# Fitting an antibody to a DUF1877 family protein

How can an antibody cover hydrophobic side chains while satisfying the acidic groups and loop backbone beside them? That was the problem posed by this site on a DUF1877 family protein from Actinomycetes. Every structure and every shift in binding described here was computed, not measured.

The target sequence: MGIYYDYFSAPDDQAAASAFAEGPDDAGFDTVCVKTIDPAVLLGQAVGLLICEPVSRVTGHPRFVHLVTSSEAESTWIVTLPDEVRDAMADAPCERLAEISIPWSQAEEFYGCADPGDLADFLNELAALARRARSHDHGLYCHMVL

The starting antibody Fv: VH: QVQLQESGPGLVKPSETLSLTCTVSGFPVSEDHWHWVRQAPGKGLEWLGVISSNGKTYYNTPFTSRLTISVDTSKNQFSLKLSSVTAADTAVYYCARDDGRVLDHWGQGTLVTVSS VL: EIVLTQSPDFQSVTPKEKVTITCRASQSVWYYLHWYQQKPDQSPKLLIKHARVLESGIPSRFSGSGSGTDFTLTINSLEAEDAATYYCQQSAQALRTFGQGTKLEIK

Binder residues carry H: for the heavy chain or L: for the light, and unprefixed residues belong to the target. Numbering is sequential along each chain. A script chose the changes, applying each set to the best design so far, the working design.

## Trial 1

H:Val50Phe, L:Trp30Tyr and L:Tyr31Lys came first. H:Val50 had touched Tyr111, L:Trp30 a patch around Ala40 and Phe64, and L:Tyr31 the hydrophobic Val65, Trp77, Met144 and Leu146.

Predicted affinity was far lower. No reliable model of the complex emerged, though a charged lysine plausibly suited those hydrophobic neighbours poorly.

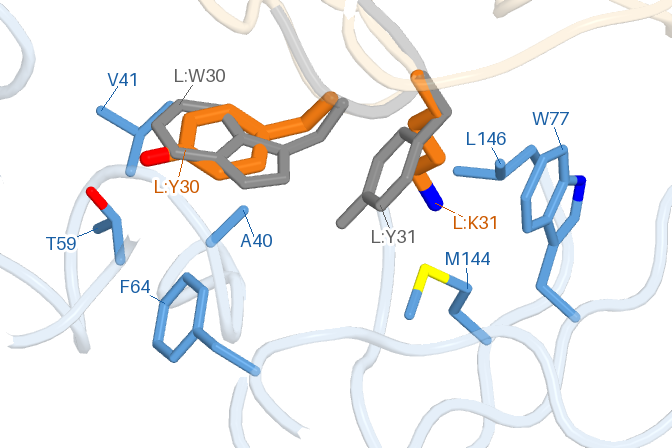
L:Trp30Tyr and L:Tyr31Lys laid onto the earlier pose near Phe64 and Trp77, with old side chains gray, new ones orange and target residues blue. In every panel, a dashed line is a polar contact in that particular model; the text follows the consensus of the predictions, so the two can differ.

## Trial 2

L:Trp30Phe shrank the CDR-L1 ring lying against Ala40, Val41, Thr59, Phe64 and Val65.

Predicted affinity rose, and this became the working design. Phenylalanine kept all those partners but Val65. It may have fitted more easily, but the contacts did not explain the gain.

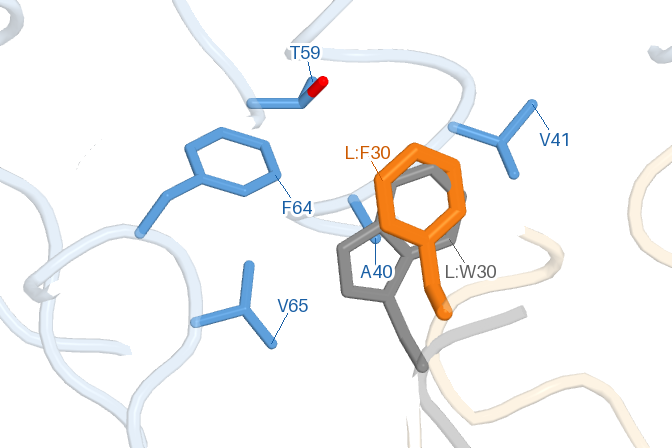
L:Trp30Phe beside Ala40, Val41, Thr59, Phe64 and Val65.

## Trial 3

L:Tyr31Glu and L:Arg52Gly replaced two residues resting on Trp77, while H:Val50Leu and L:Leu54Phe altered residues grazing Tyr111 and Ala73, respectively.

The variant had lower predicted affinity. L:Glu31 lost Val65 and L:Gly52 lost Trp77, suggesting a cost to uncovering this hydrophobic surface.

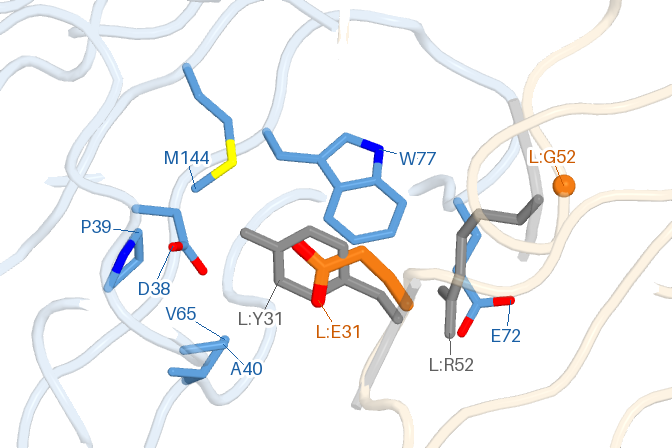
L:Tyr31Glu and L:Arg52Gly near Val65, Glu72 and Trp77.

## Trial 4

H:Asp32His, L:Tyr32Leu and L:Ala92Phe came together. H:Asp32 had brushed Met1, L:Tyr32 had hydrogen-bonded to Asp38 and touched Val41, and L:Ala92 had scarcely reached Val41 and Glu109.

With predicted affinity higher, all three were carried forward. L:Phe92 covered Ala40 and Val41, L:Leu32 kept Val41, and L:Tyr31 took over the Asp38 bond. Together they may have buried more nonpolar surface without stranding the acid.

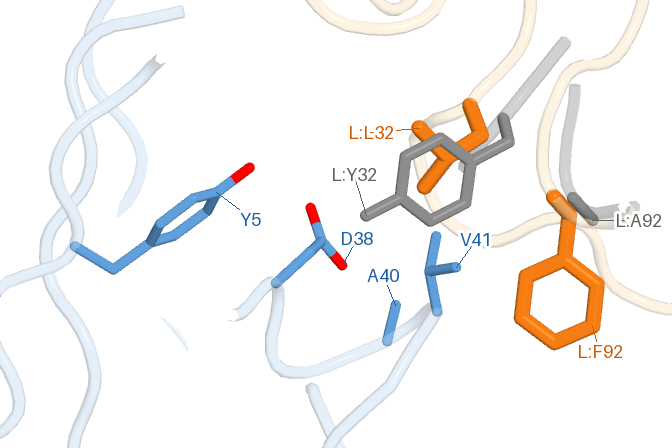
L:Tyr32Leu and L:Ala92Phe near Asp38, Ala40 and Val41.

## Trial 5

L:Ala94His enlarged a CDR-L3 residue nestled against Glu108, Glu109 and Tyr111, its backbone hydrogen-bonded to Glu109.

Predicted affinity held about level, so alanine stayed. Histidine kept those contacts and added a bond to Glu109, perhaps offset by H:Tyr58 losing its bond to Glu108.

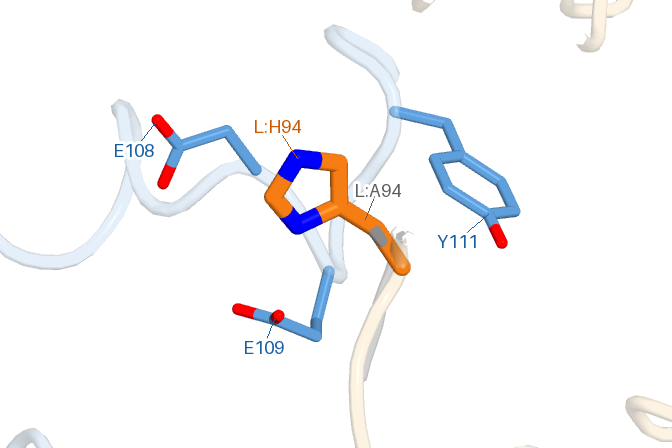
L:Ala94His beside Glu108, Glu109 and Tyr111.

## Trial 6

CDR-H2 received H:Val50Ile, H:Ser53Tyr, H:Asn54Leu and H:Gly55Ala. Valine had touched Tyr111, serine had grazed Cys113, asparagine had touched Cys113 and bonded to the Gly112 backbone, and glycine had no lasting partner.

Predicted affinity was higher, and all four entered the working design. H:Tyr53 and H:Leu54 both lay against Cys113, H:Ile50 kept Tyr111, and H:Ala55 remained unengaged. Better packing around this target loop probably outweighed the lost hydrogen bond.

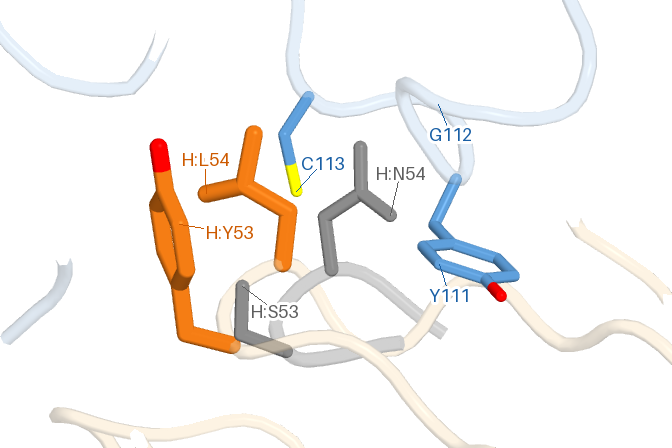
H:Asn54Leu and H:Ser53Tyr beside Tyr111, Gly112 and Cys113.

## Trial 7

L:Ala94His returned beside Glu109, with H:His33Met and H:Tyr58Ile. H:His33 had skimmed Tyr111 and Cys113, while H:Tyr58 had touched Tyr111 and hydrogen-bonded to Glu108.

This combination lowered predicted affinity. All three new residues touched Tyr111, but isoleucine had no hydroxyl to offer Glu108, a likely contributor.

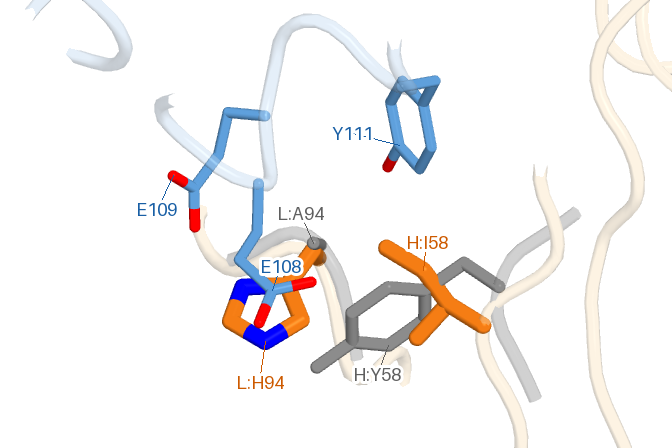
L:Ala94His and H:Tyr58Ile near Glu108, Glu109 and Tyr111.

## Trial 8

H:Ser52Tyr, H:Arg101Glu and L:Arg52Lys replaced residues bonded to target backbone: the first at Tyr111, the second at Thr36, the third at Ala73 and Thr76. L:Phe92Tyr added a hydroxyl over Ala40 and Val41.

Predicted affinity fell steeply. Of those bonds only the one to Ala73 survived, although L:Tyr92 kept its packing. Losing them and bringing glutamate to an acidic site could both have hurt.

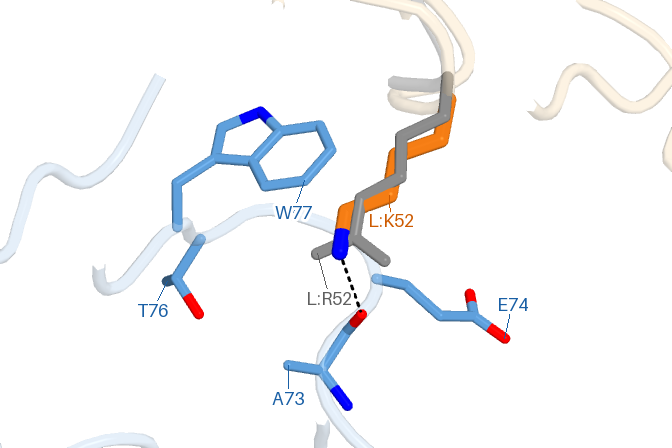
L:Arg52Lys beside Ala73, Thr76 and Trp77.

## Trial 9

The changes were H:Leu54Trp at Cys113, H:Tyr58Arg at Glu108 and Tyr111, L:Tyr31Met between Asp38 and Trp77, and L:Ala94Phe at Glu109 and Tyr111.

Much lower predicted affinity followed. H:Trp54 kept Cys113, and H:Arg58 formed a salt bridge with Glu108 but left Tyr111. L:Met31 lost the Asp38 bond and L:Phe94 its backbone bonds, losses the salt bridge apparently could not repay.

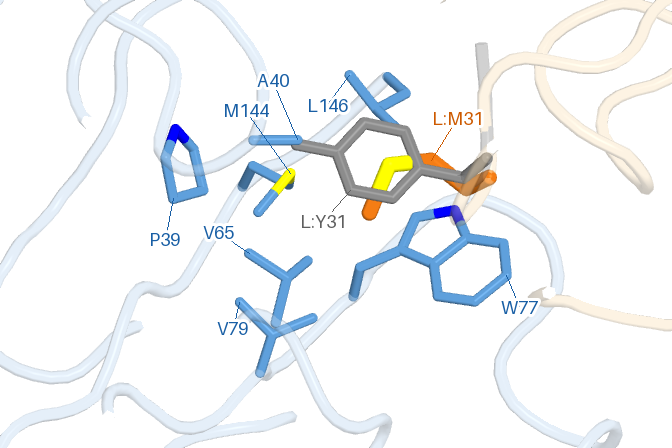
L:Tyr31Met near Val65, Trp77 and Met144.

## Trial 10

H:His32Leu, L:Phe30Asn, L:His50Phe and L:Gln93Lys altered residues touching, respectively, Met1, the Phe64 patch, Leu146 and, faintly, Glu109 and Tyr111.

Predicted affinity hardly moved, and none was kept. L:Asn30 retained only Ala40, whereas L:Phe50 added Ile3 and Trp77. Packing gained in one place may have balanced packing lost in another.

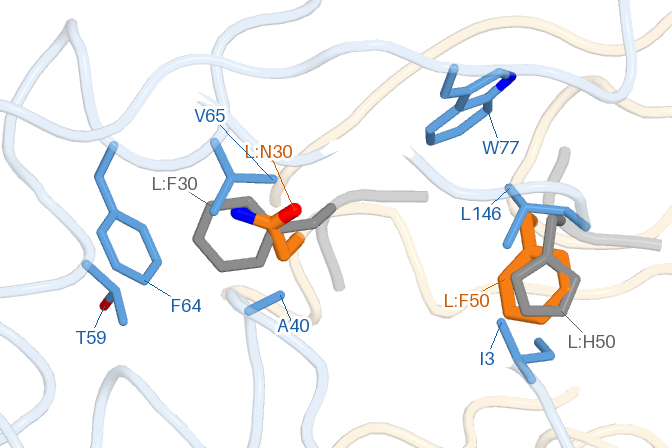
L:Phe30Asn and L:His50Phe near Ile3, Ala40, Phe64 and Trp77.

## Trial 11

Next came L:Ala51Tyr, L:Arg52Gln and L:Arg96Met. L:Ala51 had brushed Trp77, L:Arg52 had bonded to the Ala73 and Thr76 backbone, and L:Arg96 to Tyr111.

Similar predicted affinity left the working design in place. Those arginine bonds vanished, while L:Tyr51 met Trp77 with both packing and a hydrogen bond. Either that compensated, or the lost bonds were worth little.

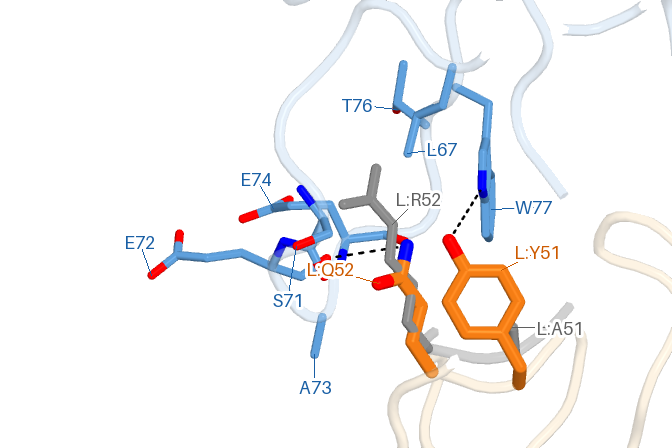
L:Arg52Gln and L:Ala51Tyr near Glu72, Ala73 and Trp77.

## Trial 12

H:His32Val, H:Leu54Ala and L:Val53Pro replaced side chains resting on Met1, on Cys113, and on Ser75 and Leu146, respectively.

Predicted affinity was essentially unchanged, and the set was dropped. H:Val32 left Met1, H:Ala54 still reached Cys113, and L:Pro53 traded Leu146 for Trp77, suggesting fairly tolerant positions.

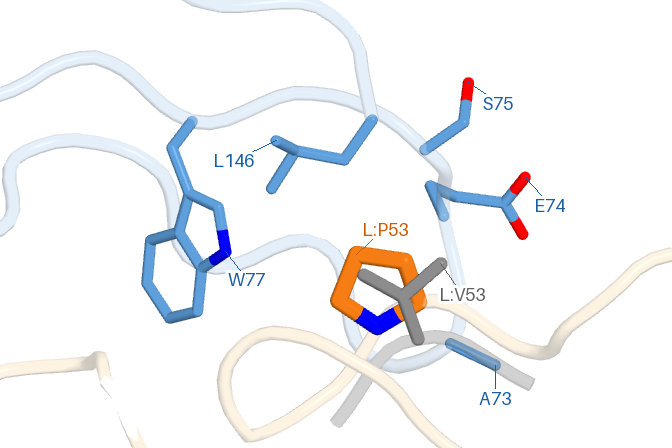
L:Val53Pro beside Ser75, Trp77 and Leu146.

## Trial 13

L:Tyr31Asn alone replaced the residue that bonded to Asp38 and lay across Ala40, Val65, Trp77 and Met144.

Predicted affinity came out lower. Asparagine retained only Trp77. Like the lysine, glutamate and methionine tried earlier, it presumably could not match tyrosine's combination of a broad ring and a hydrogen-bonding tip.

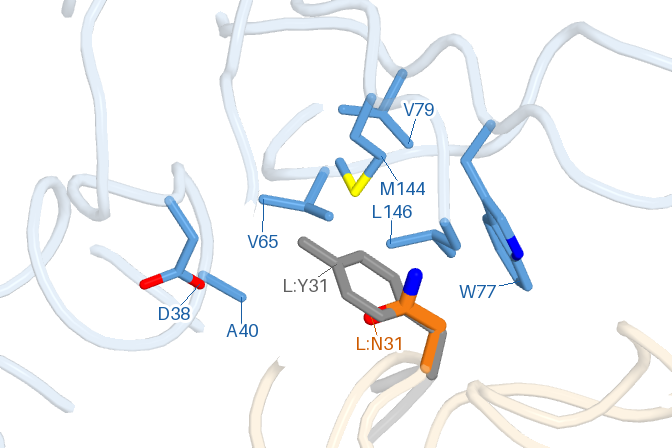
L:Tyr31Asn near Asp38, Val65, Trp77 and Met144.

## Trial 14

H:Ser52Thr altered the residue bonded to the Tyr111 backbone, L:Arg52Tyr the one bonded to Ala73 and Thr76, and L:Phe92Ile the cover over Ala40 and Val41.

Predicted affinity dropped sharply. Those bonds disappeared, and L:Ile92 lost Ala40. Since L:Arg52 had been replaced without net cost in trial 11, the other two changes seemed likelier causes, though neither was isolated.

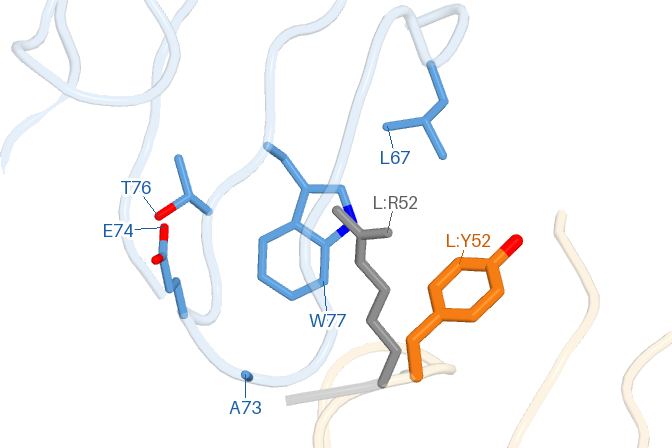
L:Arg52Tyr beside Ala73, Thr76 and Trp77.

## Trial 15

H:Tyr58Pro removed the ring spanning Glu108 and Tyr111.

The result was lower predicted affinity. Proline touched Tyr111 but lost Glu108, and may also have strained the backbone. Tyrosine's advantage probably lay in bonding to Glu108 while covering Tyr111, which none of its replacements managed.

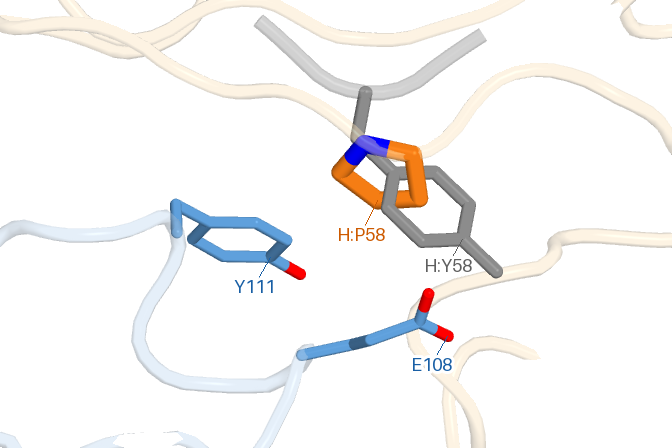
H:Tyr58Pro beside Glu108 and Tyr111.

## Trial 16

H:His33Trp enlarged a residue skimming Tyr111 and Cys113, alongside L:Phe92Met over Ala40 and Val41, and L:Ala94Leu against Glu108, Glu109 and Tyr111.

Predicted affinity was much lower. Tryptophan gained packing and methionine kept its partners, but L:Leu94 lost its backbone bonds, as phenylalanine had there. Added bulk may have displaced the target loop.

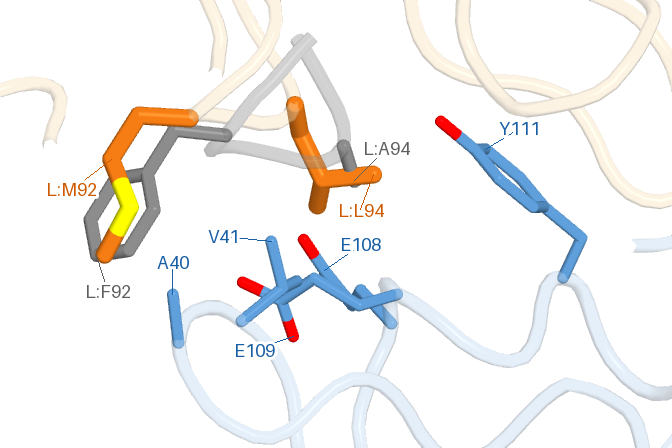
L:Ala94Leu and L:Phe92Met near Ala40, Val41, Glu109 and Tyr111.

## Trial 17

L:Arg96Met, now alone, replaced a hydrogen-bond partner of Tyr111.

Predicted affinity stayed about the same, and arginine was retained. Methionine only grazed Tyr111, so that bond appeared dispensable, consistent with trial 11.

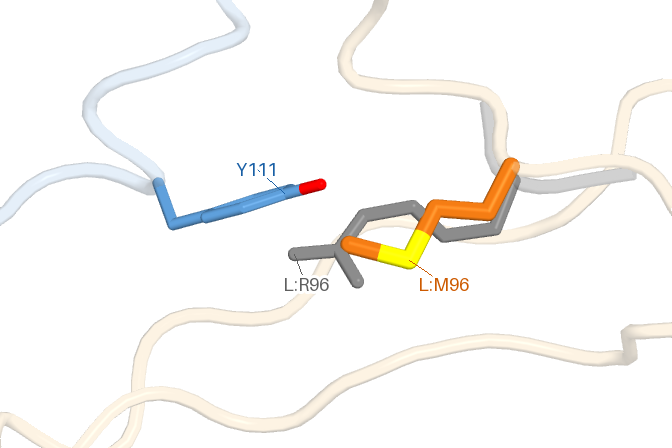
L:Arg96Met beside Tyr111.

## What this target wanted

The best design was the working design from trial 6, with predicted affinity far higher than at the start. It carried L:Trp30Phe, H:Asp32His, L:Tyr32Leu, L:Ala92Phe, H:Val50Ile, H:Ser53Tyr, H:Asn54Leu and H:Gly55Ala.

Its sequence: VH: QVQLQESGPGLVKPSETLSLTCTVSGFPVSEHHWHWVRQAPGKGLEWLGIISYLAKTYYNTPFTSRLTISVDTSKNQFSLKLSSVTAADTAVYYCARDDGRVLDHWGQGTLVTVSS VL: EIVLTQSPDFQSVTPKEKVTITCRASQSVFYLLHWYQQKPDQSPKLLIKHARVLESGIPSRFSGSGSGTDFTLTINSLEAEDAATYYCQQSFQALRTFGQGTKLEIK

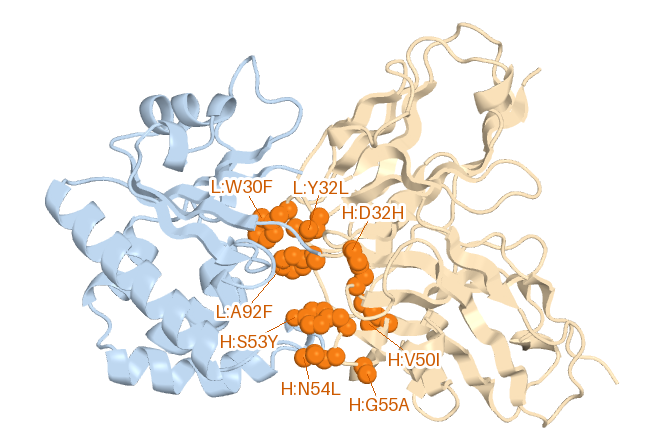
The final complex, with the target pale blue, the binder pale orange and side chains that differ from the start as orange spheres.

The predictions most clearly favored two tyrosines that each covered nonpolar surface while bonding to an acid: L:Tyr31 at Trp77 and Asp38, and H:Tyr58 at Tyr111 and Glu108. They also preferred L:Phe30 to tryptophan. Grouped changes pointed, less certainly, to hydrophobic cover from L:Leu32 and L:Phe92 around Val41, and from CDR-H2 around Tyr111 and Cys113. They likewise favored keeping H:Ser52 and L:Ala94 small, with their backbone-mediated bonds intact, and H:Arg101 positive.

The predictions tolerated replacing L:Arg96 with methionine. They argued against giving up either tyrosine, bringing charge onto the Val65 and Met144 surface, or gaining bulk near Tyr111 at the expense of hydrogen bonds.